Student: The target is a thiamine-binding protein domain-containing protein from Actinomycetota.

Target sequence: MVGTMVLSAPQPKVRELCVLLRFLLKHKAGTMLHVEFTIEPFIEGSPGAHVTVAVAAVERFGLKVEFGPFGSSFSVTKEQLPEVIAELMRAAYGNGATYVSVDVGIE

Starting antibody Fv: VH: QVQLVQSGAEVKKPGASVKVSCKASGYTFLFSYIHWVRQAPGQGLEWMGRIKISNGDTKYAPRLQDRVTMTRDTSTSTVYMELSSLRSEDTAVYYCARQFKTGIDYWGQGTTVTVSS VL: DVVMTQSPLSLPVTLGQPASISCKSSQSLQQFNGNNNLNWFQQRPGQSPRRLIYWGSTRASGVPDRFSGSGSGTDFTLKISRVEAEDVGVYYCMQDFQEPLTFGQGTRLEIK

Predicted structure:
Amino acid sequence: MVGTMVLSAPQPKVRELCVLLRFLLKHKAGTMLHVEFTIEPFIEGSPGAHVTVAVAAVERFGLKVEFGPFGSSFSVTKEQLPEVIAELMRAAYGNGATYVSVDVGIE
Amino acid sequence: QVQLVQSGAEVKKPGASVKVSCKASGYTFLFSYIHWVRQAPGQGLEWMGRIKISNGDTKYAPRLQDRVTMTRDTSTSTVYMELSSLRSEDTAVYYCARQFKTGIDYWGQGTTVTVSS
Amino acid sequence: DVVMTQSPLSLPVTLGQPASISCKSSQSLQQFNGNNNLNWFQQRPGQSPRRLIYWGSTRASGVPDRFSGSGSGTDFTLKISRVEAEDVGVYYCMQDFQEPLTFGQGTRLEIK
């Protein structure tokens, strides 16, 4: 489970529950959401703590963050999305982000 | 299956403009970027720019940014690339290519644009 | 701009023998998570490019396992373990670490 940028080890308890719930809800509902996000300031190859801690916060839910030159992305269920976005925002702005954009849509 | 189908070949005179279309199917168009890459006869690949489909945001290669415009129509799942003030060195095959998650993965069939006096 | 340099530019290979193509970038393509923003594409004669490898070493879906990518940072290699007639074409590396996206010059693989 690897994206283009990965920061940290996940939290085992929350991650295991999230993985199981995501599996069951995906097979039951069949609906996944695609999330793209950016966190500023950002310098390719030299991300600050506002980026690295925020990506780690998302990945603690058992999600893989994928990176490109245009932003970062992951897939998530409707049920998990609010909590994941809350932790993303807390981590980003708690560590010096000046701007965060988030795009979300049904896959 | 993912498909990108481009408009047909164009012959243009220097100074004119060309608008190439790229119609996407087989995936959720809104969540992708479409890149344009061109290839002059016998030459390598040159990135021209890209458009984010969800909001229309664009980024262009610095060499071309004064002459290229990319737009999209989400109701028809179609992207357009317009190149103005054409020169003979703009003669090339123009490709659209999808970026989704892991990078550029699927390419259109190419559109030959010939610029001749 | 990140400059991508391929070698060799022309690669004649005997059918059934291995082939190796080098790609070097003018700066590291490695993200902080260890992934490399380096891609390999194959362009058969008269066709559009086809993705072979992404993230430096991950084979794209439907690509035969005789294709492999390796390397990191600034030095990358595409290998074909046993060249087949259908492998004739031009191979490009491309970086998507930063804009503008840039390609290597291409390596023309031919059967000798």

Tutor: All structures and outcomes here are computed, and none is confirmed by experiment.

Student: Numbering each chain sequentially, what does light-chain F32I do?

Tutor: Phe32 rests against target Pro47, Thr52 and Phe67. Computed binding goes down. The variant cannot be placed reliably, so it is only an inference that isoleucine covers this patch less well.

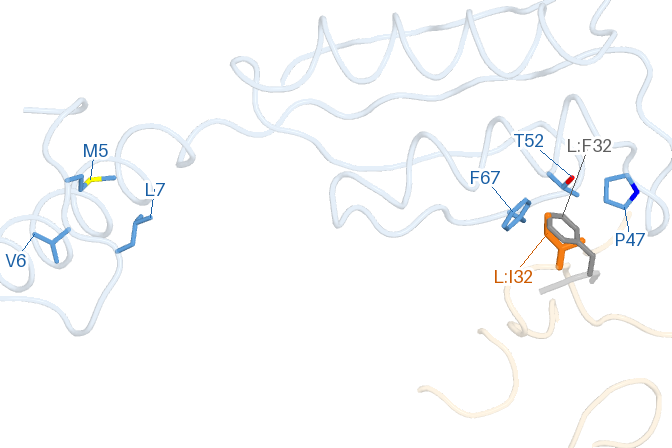
Light-chain F32I, with the old side chain gray, the new one orange, and target residues including Pro47, Thr52 and Phe67 blue. Each close-up shows one of several predicted models, with close polar atoms joined by dashes; a bond that most other predictions lack is treated as absent in the text.

Student: What about light-chain N33L?

Tutor: Asn33 touches target Phe67. The predicted loss is large. No dependable structure emerges, but the position may need a polar amide.

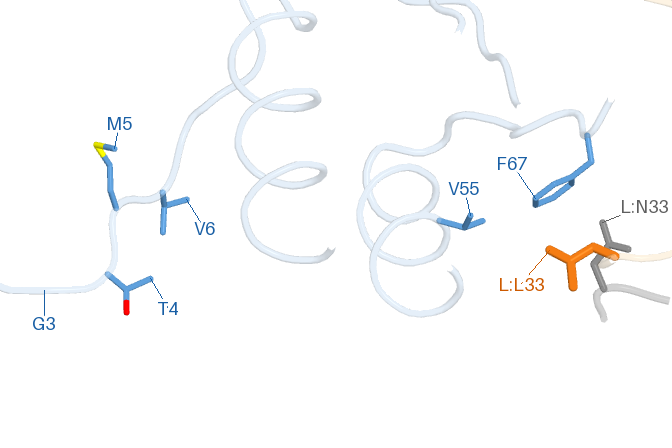
Light-chain N33L with target Val55 and Phe67.

Student: And heavy-chain Y33F + light-chain N33V?

Tutor: Tyr33 meets target Phe70, and Asn33 meets target Phe67. This variant ranks far lower, and its contacts are uncertain. Another hydrophobic replacement for Asn33 is suspect, though either substitution could be responsible.

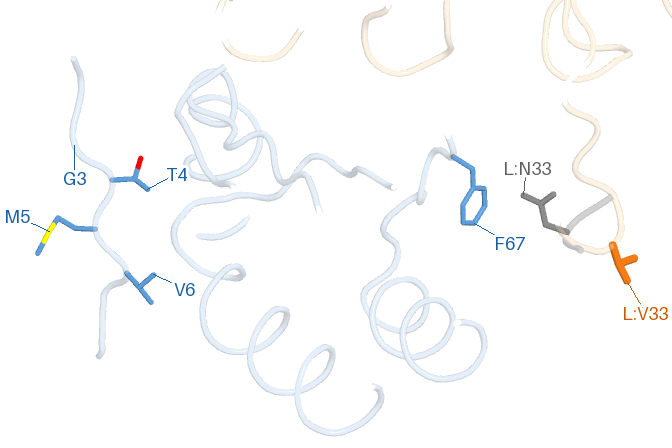
Light-chain N33V with target Met5, Val6 and Phe67.

Student: How does light-chain F32D + F97Y fare?

Tutor: Phe32 covers the target's Phe67 patch, while Phe97 lies against target Glu44 and Gly45. It is a much poorer predicted binder, with no trustworthy placement. Putting a charge on a largely hydrophobic patch may be costly. The starting design remains the baseline.

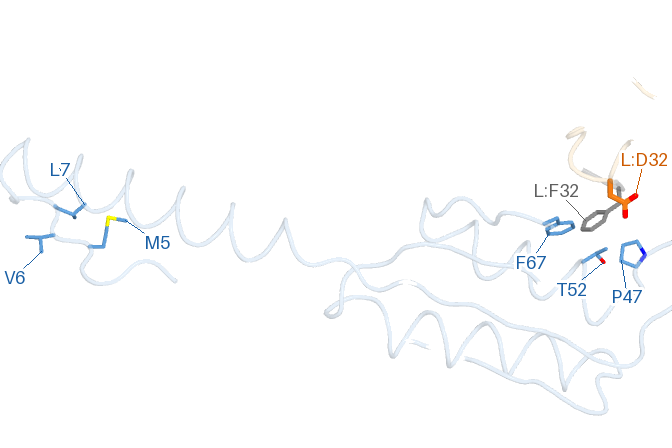
Light-chain F32D with target Pro47, Thr52 and Phe67.

Student: What happens with light-chain E99A?

Tutor: Glu99 in CDR-L3 sits against target Phe70. The modelled interface improves, making this the baseline. Alanine keeps that contact, and heavy-chain Trp47 now reaches the ring while heavy-chain Gln99 slips away. A small nonpolar group probably suits an aromatic neighbour better than a carboxylate does.

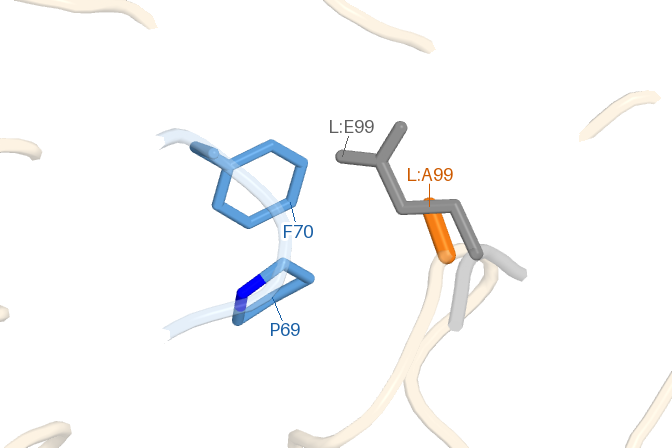
Light-chain E99A with target Pro69 and Phe70.

Student: And heavy-chain Y33H?

Tutor: In this baseline, Tyr33 in CDR-H1 touches target Glu36 and Phe70, hydrogen-bonding to Glu36 and the Phe70 backbone. Computed binding goes up, and the substitution is carried forward. Histidine retains only the Glu36 bond, so the contacts don't explain the gain; perhaps the smaller ring fits more easily.

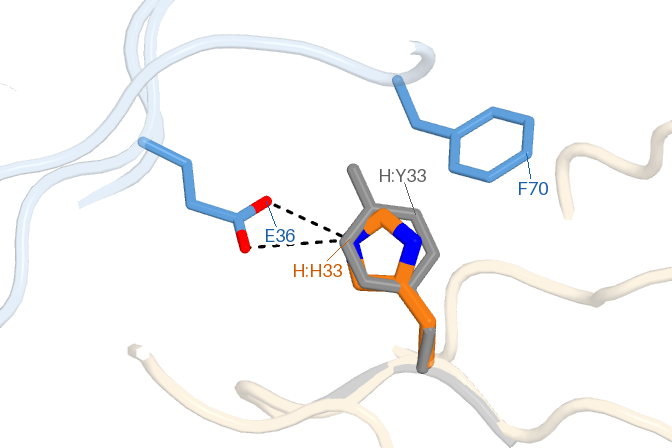
Heavy-chain Y33H with target Glu36 and Phe70.

Student: What about heavy-chain R50V + light-chain F32Q?

Tutor: Arg50 flanks target Phe70, and Phe32 spans target Pro47, Thr52, Val55 and Phe67. The pair ranks lower. Val50 still touches Phe70, but heavy-chain His35 and Trp47 lose it as other neighbours move in. Gln32 bonds to the Thr52 backbone yet leaves Pro47 and Phe67. Disturbed packing at either site could account for this.

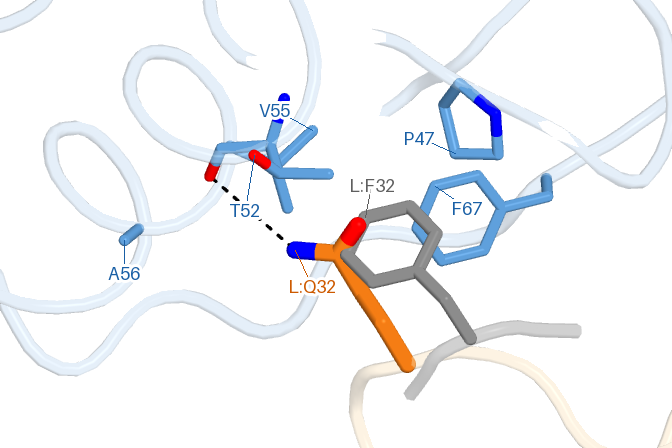
Light-chain F32Q with target Pro47, Thr52, Val55 and Phe67.

Student: What comes of heavy-chain F31Y + light-chain N37D?

Tutor: Phe31 lies on target Val104 and Gly105, and Asn37 hydrogen-bonds to the target's Phe67 backbone. The modelled interface deteriorates. Tyr31 keeps only Gly105, while Asp37 loses the bond and brings negative charge near target Glu66. Repulsion is plausible, though neither substitution is tested alone.

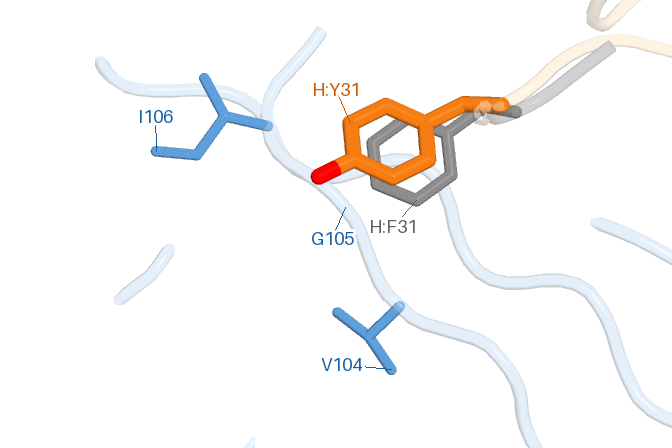
Heavy-chain F31Y with target Val104, Gly105 and Ile106.

Student: And light-chain W55Y + L101I?

Tutor: Trp55 leans on target Glu66, and Leu101 on target Phe70. The ranking is about level, so the baseline stays. Tyr55 adds a hydrogen bond to Glu66, but Ile101 only grazes Phe70, and light-chain Asn33 and Asn35 lose bonds to the target. These changes may cancel.

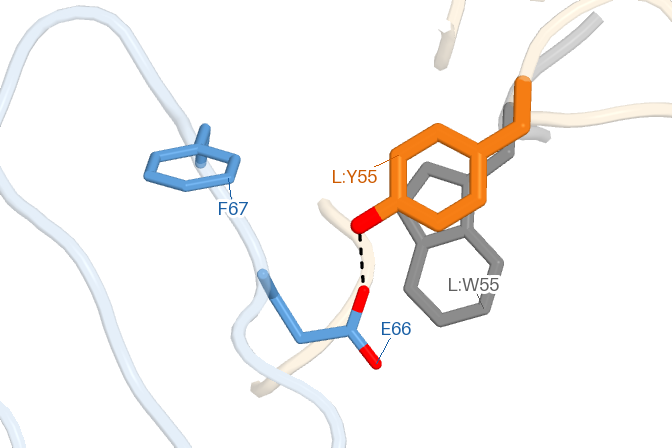
Light-chain W55Y with target Glu66 and Phe67.

Student: What does heavy-chain K52E do?

Tutor: Lys52 in CDR-H2 forms salt bridges with target Glu36 and Asp103. The result is a predicted loss. Glutamate faces those same acids, and heavy-chain Ser54 loses its bond to Asp103. Attraction has most likely become repulsion.

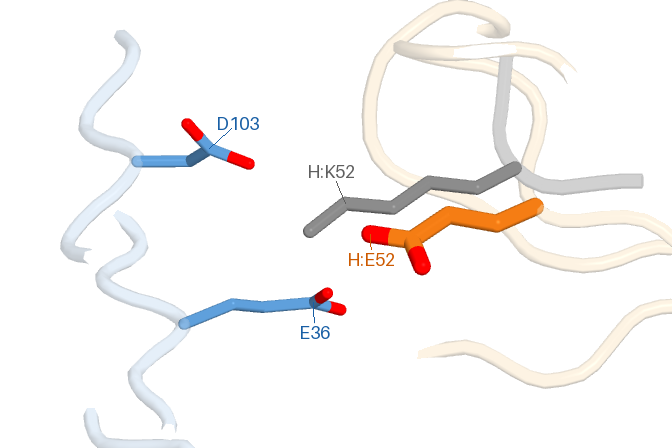
Heavy-chain K52E with target Glu36 and Asp103.

Student: What about light-chain F32I on the current baseline?

Tutor: Phe32 still spans target Pro47, Thr52, Val55 and Phe67. This time computed binding hardly moves, and the baseline stands. Ile32 keeps just Phe67, while light-chain Asn33 gains a hydrogen bond to target Glu66, which may compensate. A substitution's cost evidently depends on the rest of the design.

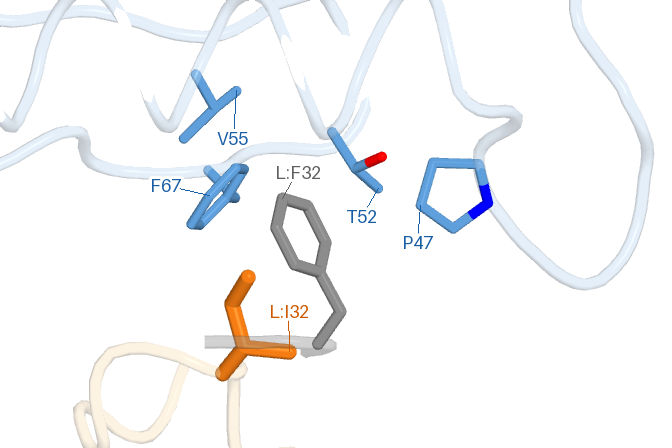
Light-chain F32I with target Pro47, Thr52, Val55 and Phe67.

Student: How about heavy-chain H33F + light-chain D96W?

Tutor: His33 bonds to target Glu36, and Asp96 merely brushes target Gly68 and Pro69. The variant ranks about the same and isn't kept. Both new rings reach target Phe70, and Trp96 bonds to target Glu66. However, Glu36 loses its links to the histidine and heavy-chain Lys52, so added packing may just offset lost polar contacts.

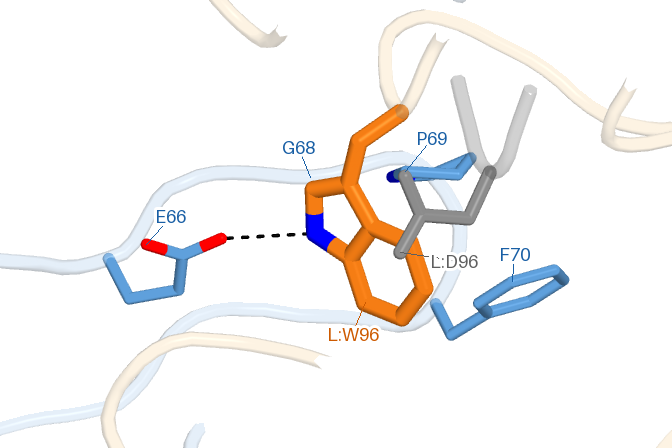
Light-chain D96W with target Glu66, Gly68, Pro69 and Phe70.

Student: And heavy-chain F31I + light-chain F32L?

Tutor: Phe31 contacts target Val104 and Gly105, and Phe32 covers the target's Phe67 patch. This is a better predicted binder and becomes the baseline. Ile31 touches target His34, Gly105 and Glu107, while Leu32 holds target Pro47 and Phe67. Light-chain Asn33 gains a bond to target Glu66, and heavy-chain Phe100 replaces its neighbour Lys101 against His34. Smaller hydrophobic residues may let the loops settle, but the credit can't be divided.

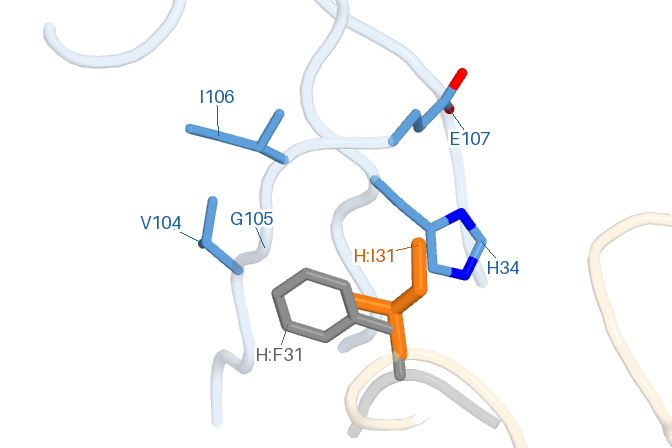
Heavy-chain F31I with target His34, Gly105 and Glu107.

Student: What happens with heavy-chain Q99W + light-chain L32F?

Tutor: Gln99 scarcely reaches target Phe70, and Leu32 touches target Pro47 and Phe67. Computed binding holds roughly steady, so neither is adopted. Trp99 lies against target Pro69 and Phe70, and Phe32 regains target Thr52 and Val55. Light-chain Asn33 and Asn35 lose their hydrogen bonds to the target, possibly cancelling the extra packing.

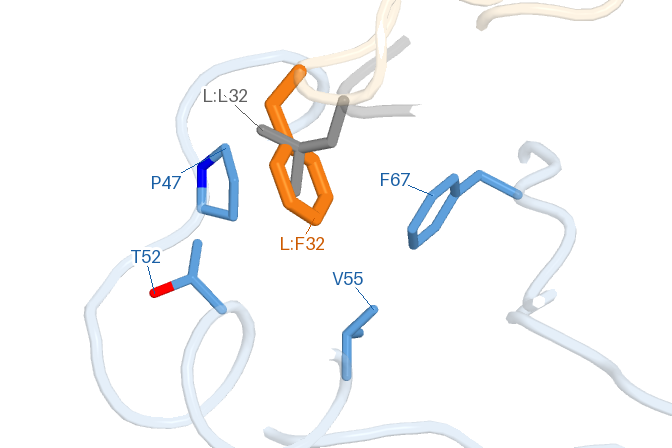
Light-chain L32F with target Pro47, Thr52, Val55 and Phe67.

Student: And light-chain Q31N?

Tutor: Gln31 rests on target Phe67. There is no clear predicted change, and the baseline stays. The shorter amide still reaches Phe67, which seems sufficient, even though light-chain Asn35 loses its bond to target Glu66.

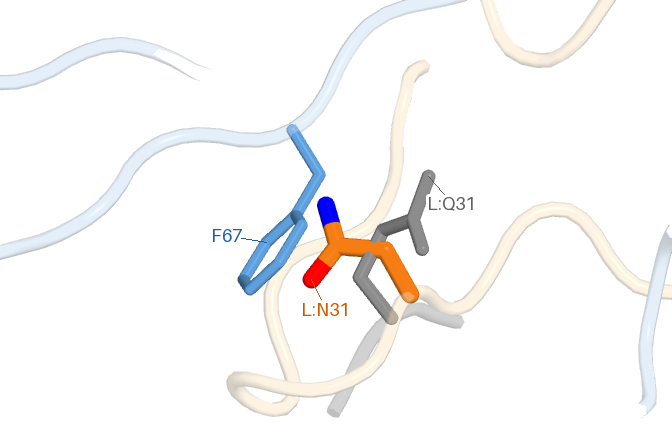
Light-chain Q31N with target Phe67.

Student: What does heavy-chain H33V do?

Tutor: His33 hydrogen-bonds to target Glu36. Computed binding goes down. Valine finds no lasting contact, and heavy-chain His35 loses target Phe70. Presumably valine offers neither a polar partner for the acid nor a ring's reach.

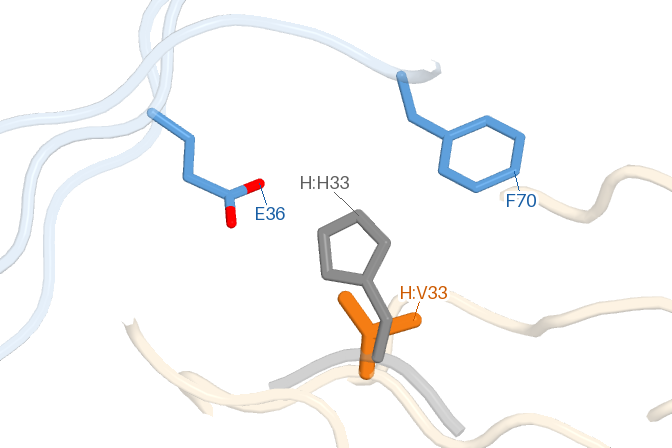
Heavy-chain H33V with target Glu36 and Phe70.

Student: How does heavy-chain Q99W fare alone?

Tutor: Gln99 in CDR-H3 only skims target Phe70. The variant roughly ties with the baseline and is set aside. Tryptophan picks up target Pro69 while light-chain Leu101 loses Phe70, apparently an even trade.

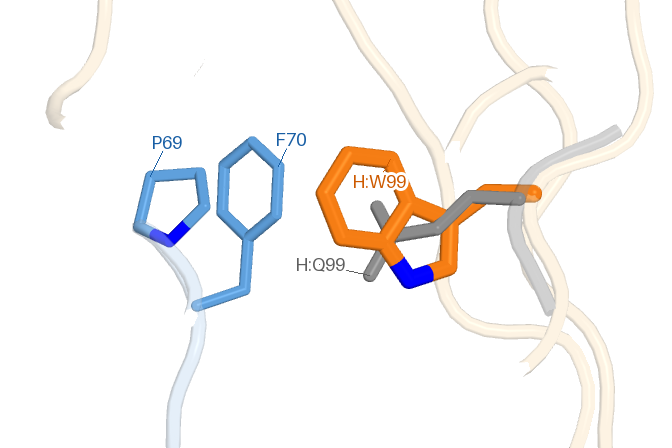
Heavy-chain Q99W with target Pro69 and Phe70.

Student: And light-chain F97Y?

Tutor: Phe97 lies against target Gly45. The ranking is essentially unchanged, so phenylalanine stays. Tyrosine only brushes target Glu44, Gly45, Gly68 and Pro69, suggesting that close packing here matters little.

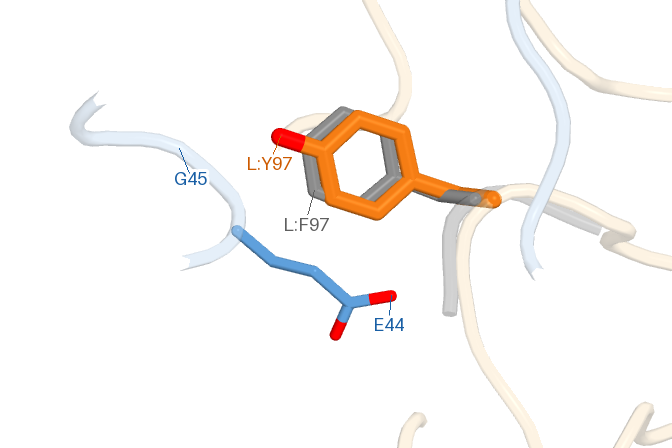
Light-chain F97Y with target Glu44 and Gly45.

Student: Which design ranks highest overall?

Tutor: The one carrying heavy-chain F31I + Y33H and light-chain F32L + E99A. It ranks far higher than the start, and its interface is confidently predicted.

Its sequence: VH: QVQLVQSGAEVKKPGASVKVSCKASGYTFLISHIHWVRQAPGQGLEWMGRIKISNGDTKYAPRLQDRVTMTRDTSTSTVYMELSSLRSEDTAVYYCARQFKTGIDYWGQGTTVTVSS VL: DVVMTQSPLSLPVTLGQPASISCKSSQSLQQLNGNNNLNWFQQRPGQSPRRLIYWGSTRASGVPDRFSGSGSGTDFTLKISRVEAEDVGVYYCMQDFQAPLTFGQGTRLEIK

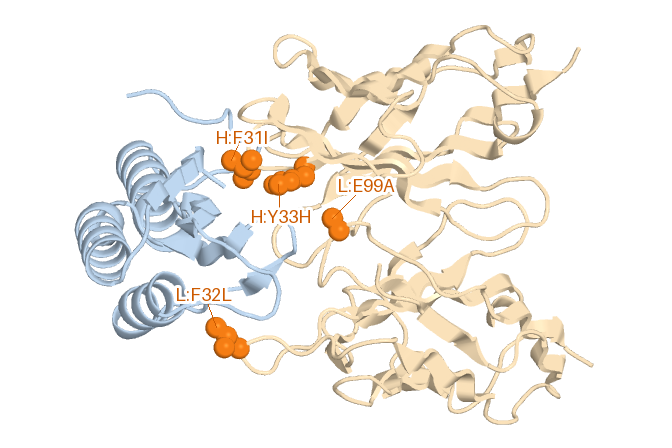
The final complex, with the target pale blue, the binder pale orange and side chains that differ from the start as orange spheres.

Student: So what does this target want from a binder?

Tutor: The predictions favor close packing around its exposed phenylalanines and polar partners for its acids. Target Phe70 is surrounded by heavy-chain His35, Trp47, Arg50 and Lys59 and light-chain Ala99 and Leu101, with that small alanine preferred to glutamate.

Around target Phe67, they favor a hydrophobic residue at light-chain 32, with light-chain Asn33, Asn35 and Asn37 bonding to target Glu66 and the adjoining backbone.

On the heavy chain, they favor His33 beside target Glu36 and positive Lys52 between target Glu36 and Asp103. The best design also pairs heavy-chain Lys101 with target Glu107 and sets hydrophobic heavy-chain Ile31 and Phe100 against target His34.

They disfavor an acid at heavy-chain 52, valine at heavy-chain 33 and aliphatic replacements for light-chain Asn33. Paired substitutions also cast doubt on polar residues at light-chain 32 and an acid at light-chain 37. Extra bulk near target Pro69 and Phe70 brings no clear predicted gain.